The target is a DUF3343 domain-containing protein from Bacteroidales.

Target sequence: MRLTMSREDKLLILFESIHKVMLAERLIVKIYKPYQIIPVPKQYSSECGMCIEIISSDKDEIVAELQRNEINFNIVKRGL

Starting design, a minibinder of 75 residues: SAEAEIAQFPPEQQAFLRRIMRMYPRYLRENVLPAAEAAAAAAAAAEEEEESLRRLFRRFMRRLFRQLRQENQQQ

Backbone model:
Amino acid sequence: MRLTMSREDKLLILFESIHKVMLAERLIVKIYKPYQIIPVPKQYSSECGMCIEIISSDKDEIVAELQRNEINFNIVKRGL
Amino acid sequence: SAEAEIAQFPPEQQAFLRRIMRMYPRYLRENVLPAAEAAAAAAAAAEEEEESLRRLFRRFMRRLFRQLRQENQQQ
Repeated sequence: MRLTMSREDKLLILFESIHKVMLAERLIVKIYKPYQIIPVPKQYSSECGMCIEIISSDKDEIVAELQRNEINFNIVKRGL
Repeated sequence: SAEAEIAQFPPEQQAFLRRIMRMYPRYLRENVLPAAEAAAAAAAAAEEEEESLRRLFRRFMRRLFRQLRQENQQQ
């Protein structure tokens, strides 16, 4: 049951705009991955106040989908 | 009201905003306020927690509405 893992196995994906967050959400849904949309933690700088939280084991698949669709992003650890 | 504000956006953006309205209050209860509750022990603390959630939620939604309007205008 990988969905019961703790927060330290979570990653945040940062985007340049809310429109990019919306597009990314649609893509993540298409590949059947769990996600959450949350405010960007204050320790990270972002032009957009929202980010997408994902499970770290899904990183490679999600990044590949974002890159295929030419979406700019940064990935950071959720922070402890 | 948040519902009146949401109605001002294009339909696909309304759907997104309504998903945020559903997701964010639950996220706050599960992830943000439990640390604050460790310091509180009374029924009054539970009422303060609910007011804190409402303030955080309202502030977040106002920022989100403003940012999305700005992005829509830059097209």

Both the structures and the binding outcomes below come from computer models, which rated each predicted interface; nothing was measured in a laboratory.

## Variant 1: tyrosine 27 to tryptophan

The change was tyrosine 27 to tryptophan, made in the template, meaning the best design so far (here, the starting design). Predicted affinity was essentially unchanged, so the template stayed as it was. On the binder's helix 2, Tyr27 had lain against the target's Gln36 and Ile38 and hydrogen-bonded to its Arg78. Trp27 kept the first two contacts and exchanged the third for a hydrogen bond to Glu53. Both side chains are large and aromatic, which probably explains the even result.

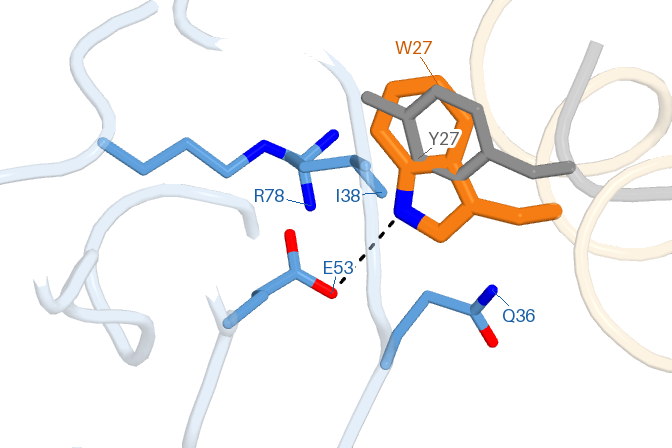
Tyrosine 27 to tryptophan, with the old side chain gray, the new one orange, and the target's Gln36, Ile38, Glu53 and Arg78 blue. Only one of the repeated predictions is pictured each time, with dashes for its possible hydrogen bonds; the text follows the consensus of the predictions, so the two can differ.

## Variant 2: phenylalanine 60 to methionine, glutamate 71 to glycine

Phenylalanine 60 to methionine and glutamate 71 to glycine were made together on helix 4. Predicted affinity fell, and the template was kept. Phe60 had rested on the target's Pro39 and Met50, while Glu71 had touched Ser17 and hydrogen-bonded to His19 and to the backbone of Ile18 and His19. The model could not place either new residue reliably. Glycine has no side chain with which to replace Glu71's contacts, a likely part of the loss, but the pair was not separated.

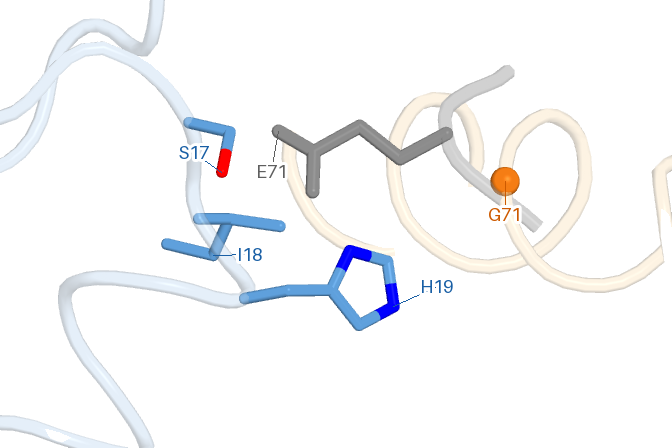
Glutamate 71 to glycine, with the target's Ser17, Ile18 and His19.

## Variant 3: isoleucine 20 to valine, glutamate 47 to glycine

This variant combined isoleucine 20 to valine, on helix 2, with glutamate 47 to glycine, in a loop. It scored above the template in the predictions, and both changes were carried forward. Val20 kept its predecessor's contact with the target's Ile37, and residue 47 had no steady contact before or after. Nearby, Met23 gained contacts with Gln36 and Phe60 reached Ile38, though Phe16 let go of Ile18. The contacts do not show which change brought the gain.

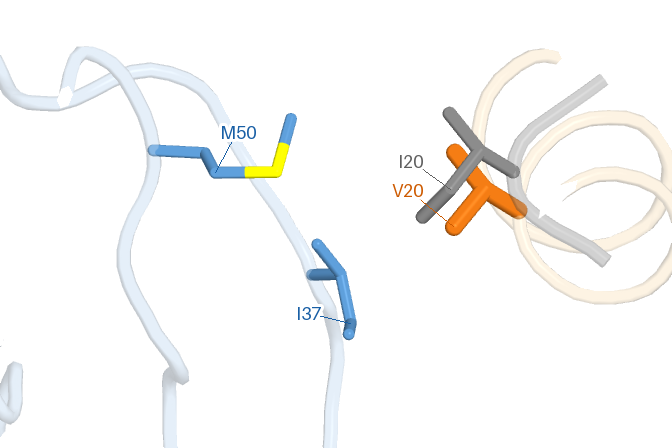
Isoleucine 20 to valine, with the target's Ile37 and Met50.

## Variant 4: phenylalanine 60 to serine, glutamate 71 to isoleucine

Here phenylalanine 60 to serine was paired with glutamate 71 to isoleucine. Predicted affinity fell sharply, and the template was kept. Ser60 still met the target's Pro39 and Met50 but lost Ile38. Ile71 only grazed Ile18 and His19, and all of Glu71's hydrogen bonds were gone. The whole binder also shifted, and Gln13 lost its contacts with His19 and Met22. A plausible reason is polarity placed the wrong way round: a small polar residue facing greasy ones, and a greasy one where hydrogen bonds had been. The two effects cannot be told apart.

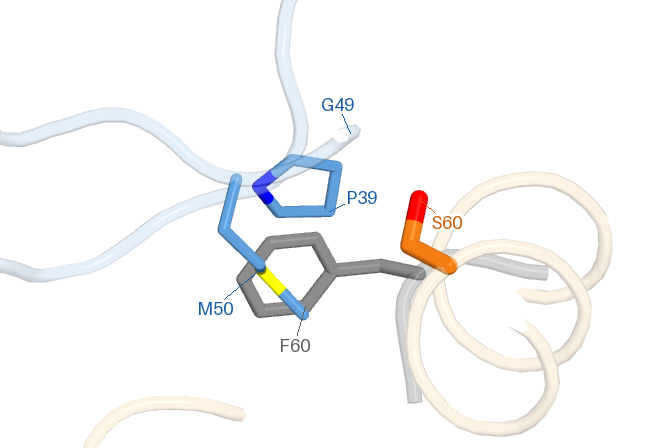
Phenylalanine 60 to serine, the old binder laid onto the new pose, with the target's Pro39, Gly49 and Met50.

## Variant 5: tyrosine 27 to isoleucine, leucine 64 to glutamine

The changes were tyrosine 27 to isoleucine, on helix 2, and leucine 64 to glutamine, on helix 4. The variant scored far below the template in the predictions and was dropped. Tyr27 had covered the target's Gln36 and Ile38; Leu64 had sat against Ile18 and Met50. Neither new side chain could be placed with confidence, so no new contacts can be described. Polar glutamine was probably a poor match for the nonpolar pair Ile18 and Met50, but isoleucine 27 may have contributed as well.

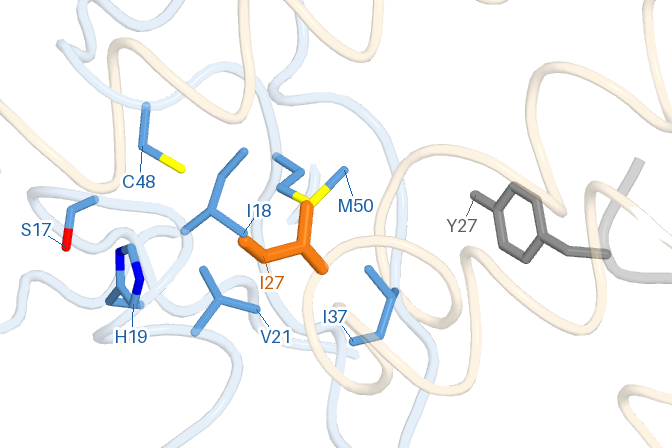
Tyrosine 27 to isoleucine, the variant laid onto the earlier design's pose, with the target's Ile18, Ile37 and Met50 among the residues drawn.

## Variant 6: tyrosine 27 to arginine, leucine 64 to valine

Tyrosine 27 to arginine was combined with leucine 64 to valine. Predicted affinity rose, and both changes joined the template. Arg27 kept Tyr27's contacts with the target's Gln36 and Ile38 and added a salt bridge to Glu53, despite lying close to the like charges of Lys10 and Arg78. Val64 held on to Met50 but gave up Ile18, which Phe16 now covered. Opposite charges at Arg27 and Glu53 may have helped, but the gain belongs to the pair.

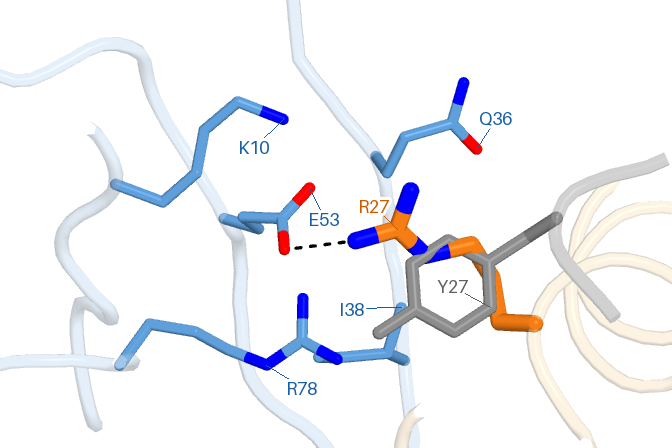
Tyrosine 27 to arginine, with the target's Lys10, Gln36, Ile38, Glu53 and Arg78.

## Variant 7: glutamine 13 to leucine, asparagine 31 to tryptophan

Two helix 2 residues changed: glutamine 13 to leucine and asparagine 31 to tryptophan. Predicted affinity fell sharply, and the template was kept. Gln13 had touched the target's Met22, and Asn31 had hydrogen-bonded to Arg78. The model gave no trustworthy position for either replacement. Tryptophan is far bulkier than asparagine and may not have fitted, though this variant alone cannot separate it from leucine 13.

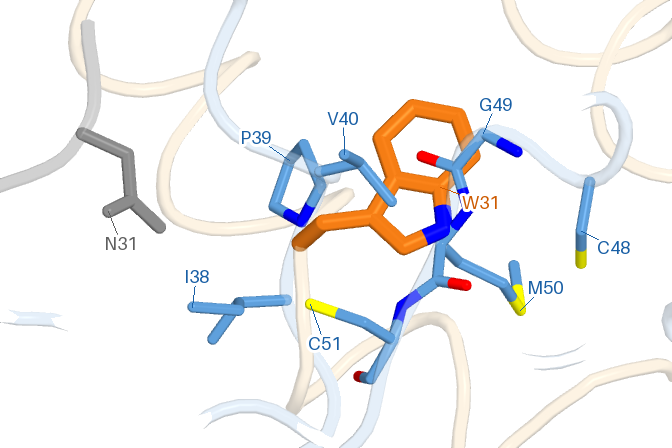
Asparagine 31 to tryptophan, the variant laid onto the earlier design's pose, with the target's Ile38, Pro39 and Met50 among the residues drawn.

## Variant 8: phenylalanine 16 to tryptophan, arginine 19 to lysine

Phenylalanine 16 to tryptophan and arginine 19 to lysine were made side by side on helix 2. The variant scored below the template in the predictions and was not kept. Phe16 had filled a greasy patch made by the target's Ile18, Val21, Met22, Ile37 and Met50. Trp16 lost Val21 and gained a hydrogen bond to Glu25. Lys19 preserved Arg19's salt bridge with Glu25. Suspicion therefore falls on the larger tryptophan, but neither change was tested alone.

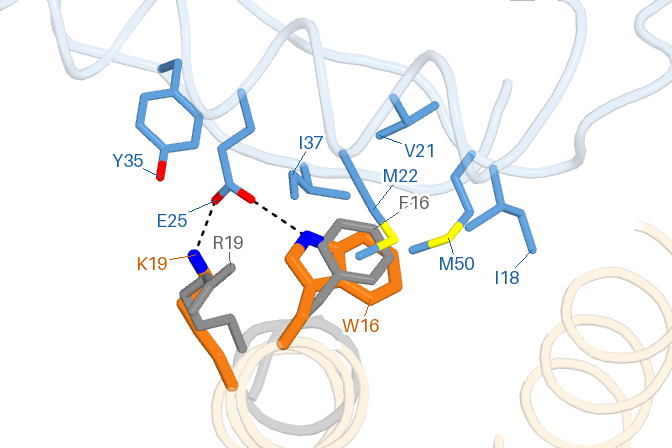
Phenylalanine 16 to tryptophan and arginine 19 to lysine, with the target's Ile18, Val21, Met22, Glu25, Ile37 and Met50 among the residues drawn.

## Variant 9: arginine 27 to lysine, alanine 35 to leucine

The changes were arginine 27 to lysine, on helix 2, and alanine 35 to leucine, on helix 3. Predicted affinity stayed about level, and the template was unchanged. Lys27 kept the contact with the target's Ile38 and the salt bridge to Glu53, losing only Gln36; it also remained near Lys10 and Arg78. Ala35 had made no more than a glancing contact with Lys42, and Leu35 made none that was steady. Lysine carries the same charge as arginine, which fits the result.

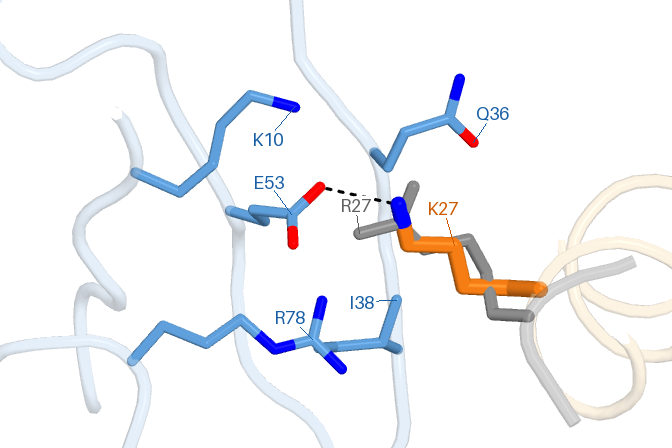
Arginine 27 to lysine, with the target's Lys10, Gln36, Ile38, Glu53 and Arg78.

## Variant 10: glutamate 12 to methionine, leucine 68 to arginine

Glutamate 12 to methionine, on helix 2, was joined by leucine 68 to arginine, on helix 4. Predicted affinity fell sharply, and the template was kept. Glu12 had touched the target's Met22 and formed a salt bridge with the target's Arg26, while Leu68 had pressed against Ile18. Neither replacement was placed reliably. Methionine cannot form a salt bridge, and charged arginine is an unlikely partner for Ile18; either could have been costly.

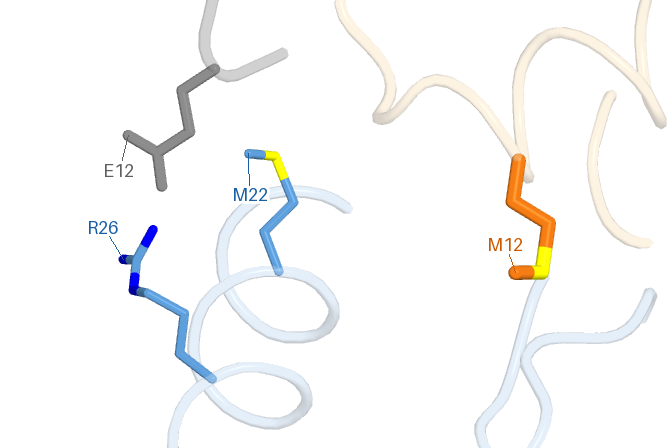
Glutamate 12 to methionine, the variant laid onto the earlier design's pose, with the target's Met22 and Arg26.

## Variant 11: glutamine 13 to glutamate

The single change was glutamine 13 to glutamate. Predicted affinity was nearly identical, and the template stayed. Glu13 kept the contact with the target's Met22 and added a hydrogen bond to His19. Around it, Leu68 moved against His19, and Glu71 traded its packing there for a hydrogen bond. The two side chains are similar in size and both polar, which may be why the exchange mattered so little.

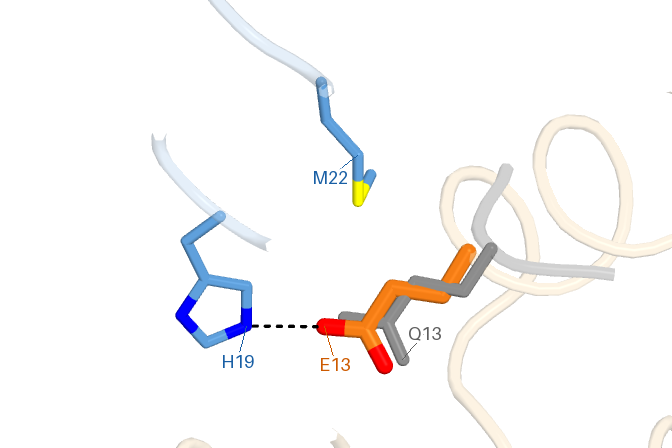
Glutamine 13 to glutamate, with the target's His19 and Met22.

## Variant 12: arginine 26 to tyrosine

The binder's own arginine 26, on helix 2, was changed to tyrosine. The variant scored level with the template in the predictions and was not carried forward. Neither residue had a steady contact with the target, which fits the flat result. Elsewhere, Phe16 gained Glu25, Glu12 lost Met22, and Arg27 lost its salt bridge to Glu53. That the prediction held without this bridge hints that it was not decisive.

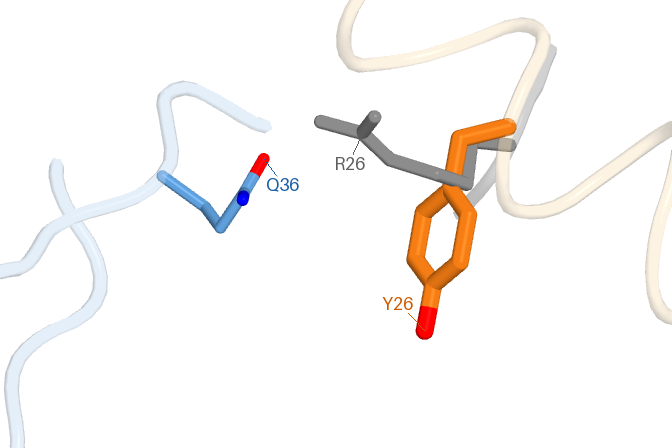
Arginine 26 to tyrosine, with the target's Gln36.

## Variant 13: tyrosine 24 to isoleucine

Tyrosine 24 to isoleucine, on helix 2, was tested alone. Predicted affinity rose, and the change was carried forward. Tyr24 had met only the target's Pro39, whereas Ile24 touched Ile37, Ile38 and Pro39. Glu12 lost its contact with Met22, but this did not cancel the gain. A purely nonpolar side chain probably suits this nonpolar stretch better than tyrosine, with its polar hydroxyl.

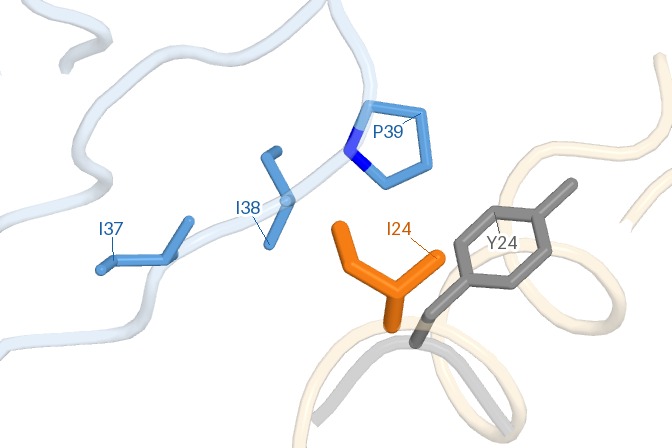
Tyrosine 24 to isoleucine, with the target's Ile37, Ile38 and Pro39.

## Variant 14: phenylalanine 16 to glutamine, leucine 68 to tyrosine

Phenylalanine 16 to glutamine was made together with leucine 68 to tyrosine. The variant scored far below the template in the predictions and was dropped. Phe16 had covered the target's Ile18, Val21, Met22, Ile37 and Met50, and Leu68 had also sat on Ile18. The new side chains had no dependable placement. Polar glutamine was probably a poor substitute in so greasy a patch, though tyrosine 68 may share the blame.

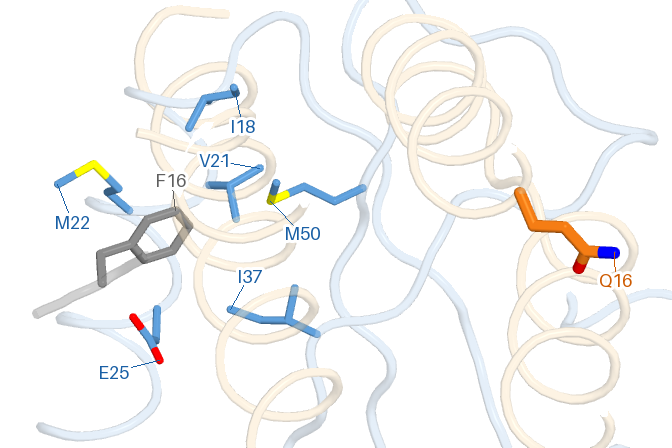
Phenylalanine 16 to glutamine, the variant laid onto the earlier design's pose, with the target's Ile18, Val21, Met22, Glu25, Ile37 and Met50.

## Variant 15: arginine 63 to phenylalanine, leucine 68 to serine

Two helix 4 residues changed: arginine 63 to phenylalanine and leucine 68 to serine. Predicted affinity fell sharply, and the template was kept. Arg63 had made no steady contact with the target, while Leu68 had rested on Ile18. Again the model could not settle the new residues. Serine is smaller and more polar than leucine, so it probably covered Ile18 poorly, but the effect of phenylalanine 63 remains unknown.

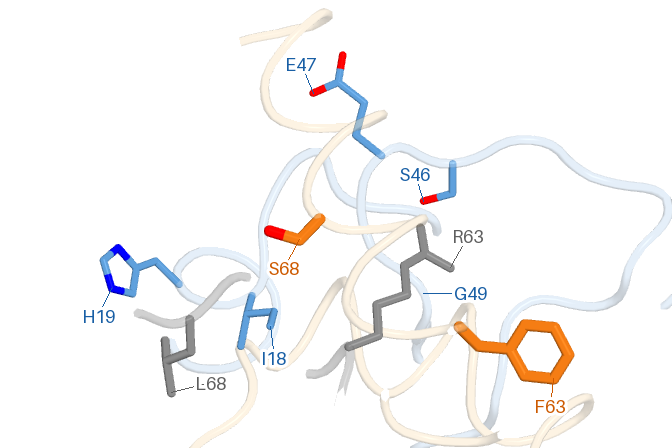
Leucine 68 to serine and arginine 63 to phenylalanine, the variant laid onto the earlier design's pose, with the target's Ile18, His19 and Glu47 among the residues drawn.

## Variant 16: leucine 28 to methionine, alanine 39 to glutamine

The pair was leucine 28 to methionine, on helix 2, and alanine 39 to glutamine, on helix 3. Predicted affinity barely moved, and the template stayed. Met28 kept Leu28's contact with the target's Pro39, and residue 39 of the binder had no steady contact in either form. One nonpolar side chain had replaced another of similar size, consistent with the outcome.

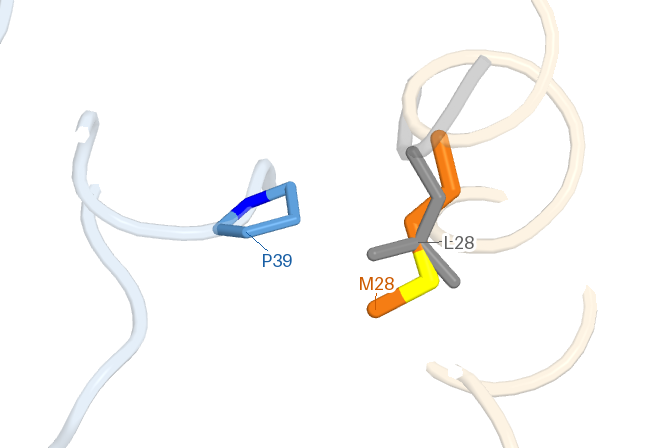
Leucine 28 to methionine, with the target's Pro39.

## Variant 17: isoleucine 24 to methionine, valine 64 to methionine

Isoleucine 24 and valine 64 were both changed to methionine. The variant scored about level with the template in the predictions, which was retained. Met24 kept the target's Pro39 but lost Ile37 and Ile38; Met64 kept Met50 and added Ile18. Val20 lost Ile37 and Met50, while Val32 gained Pro39. Both positions stayed nonpolar, which may be why the losses and gains roughly balanced.

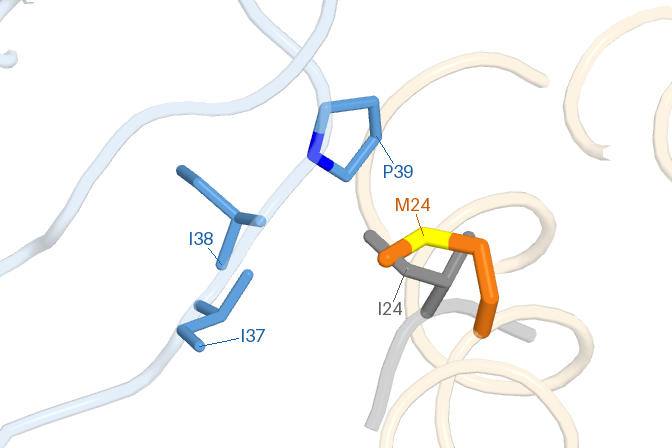
Isoleucine 24 to methionine, with the target's Ile37, Ile38 and Pro39.

## Variant 18: alanine 2 to phenylalanine, arginine 27 to tryptophan

Alanine 2 to phenylalanine, on helix 1, accompanied arginine 27 to tryptophan. Predicted affinity was again about the same, and the template did not change. Residue 2 had no steady target contact in either form. Trp27 lost the salt bridge to the target's Glu53 but kept Ile38 and added Pro39. Its large nonpolar surface may have made up for the missing charge.

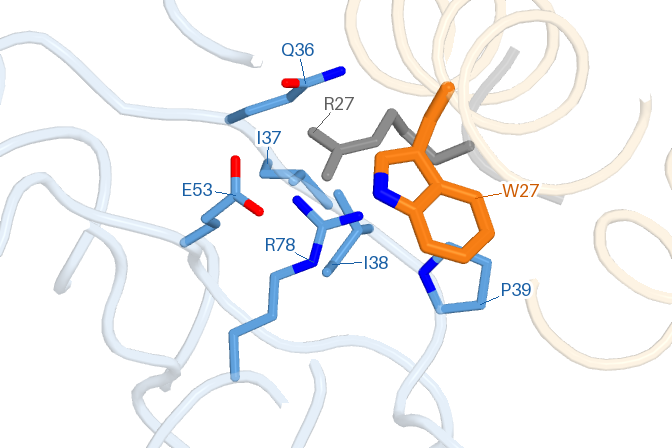
Arginine 27 to tryptophan, with the target's Ile38, Pro39, Glu53 and Arg78 among the residues drawn.

## Variant 19: alanine 42 to glycine

Alanine 42 to glycine, on helix 3, was the only change. Predicted affinity showed no real difference, and the template was kept. Neither residue had a steady contact with the target, so little effect at the interface would be expected.

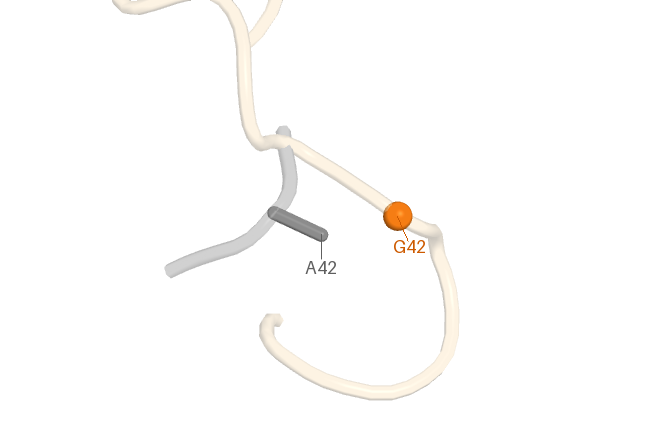
Alanine 42 to glycine, the old binder laid onto the new pose, with no target residue close enough to be drawn.

## The final design

The best design was therefore the template after variant 13. It carried isoleucine 20 to valine, tyrosine 24 to isoleucine, tyrosine 27 to arginine, glutamate 47 to glycine and leucine 64 to valine, and its predicted affinity was far above that of the starting design.

Final design: SAEAEIAQFPPEQQAFLRRVMRMIPRRLRENVLPAAEAAAAAAAAAGEEEESLRRLFRRFMRRVFRQLRQENQQQ

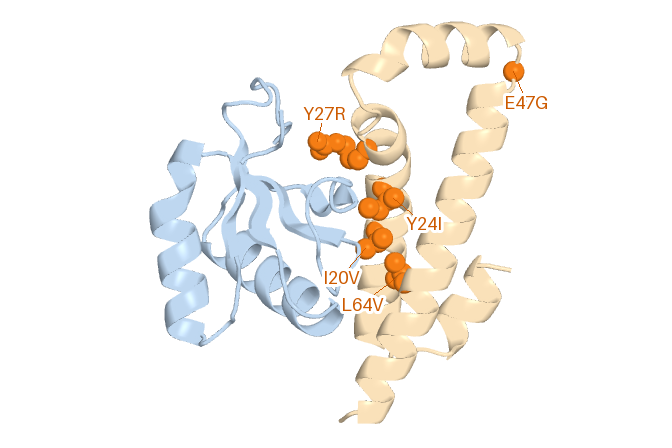
The whole final complex, target pale blue and binder pale orange, with the side chains that differ from the start shown as orange spheres.

## What this target wants from a binder

The predictions favor two helices, 2 and 4, laid over a greasy surface formed by the target's Ile18, Val21, Met22, Ile37, Ile38, Pro39 and Met50. At the center, position 16 looks best as phenylalanine; tryptophan and glutamine both came out lower, though each had a partner change. Positions 20, 24, 28 and 64 call for nonpolar side chains of modest size. The clearest evidence is at 24, where isoleucine beat tyrosine on its own.

On helix 4, the predictions favor keeping Leu68 against Ile18, Phe60 against Pro39 and Met50, and Glu71 for its hydrogen bonds around Ile18 and His19. Every replacement tried at these three positions did worse, but always in company, so the case is strong without being proven.

Around the rim, a positive charge at 19 can pair with the target's Glu25. Position 27 accepted arginine, lysine or tryptophan about equally, so a long or broad side chain seems to matter more than the salt bridge to Glu53. Position 13 tolerated glutamine or glutamate. Avoid polar residues facing the greasy patch, and be wary of a bulky one at 31. Changes at 2, 26, 35, 39 and 42, away from steady contact, made little predicted difference.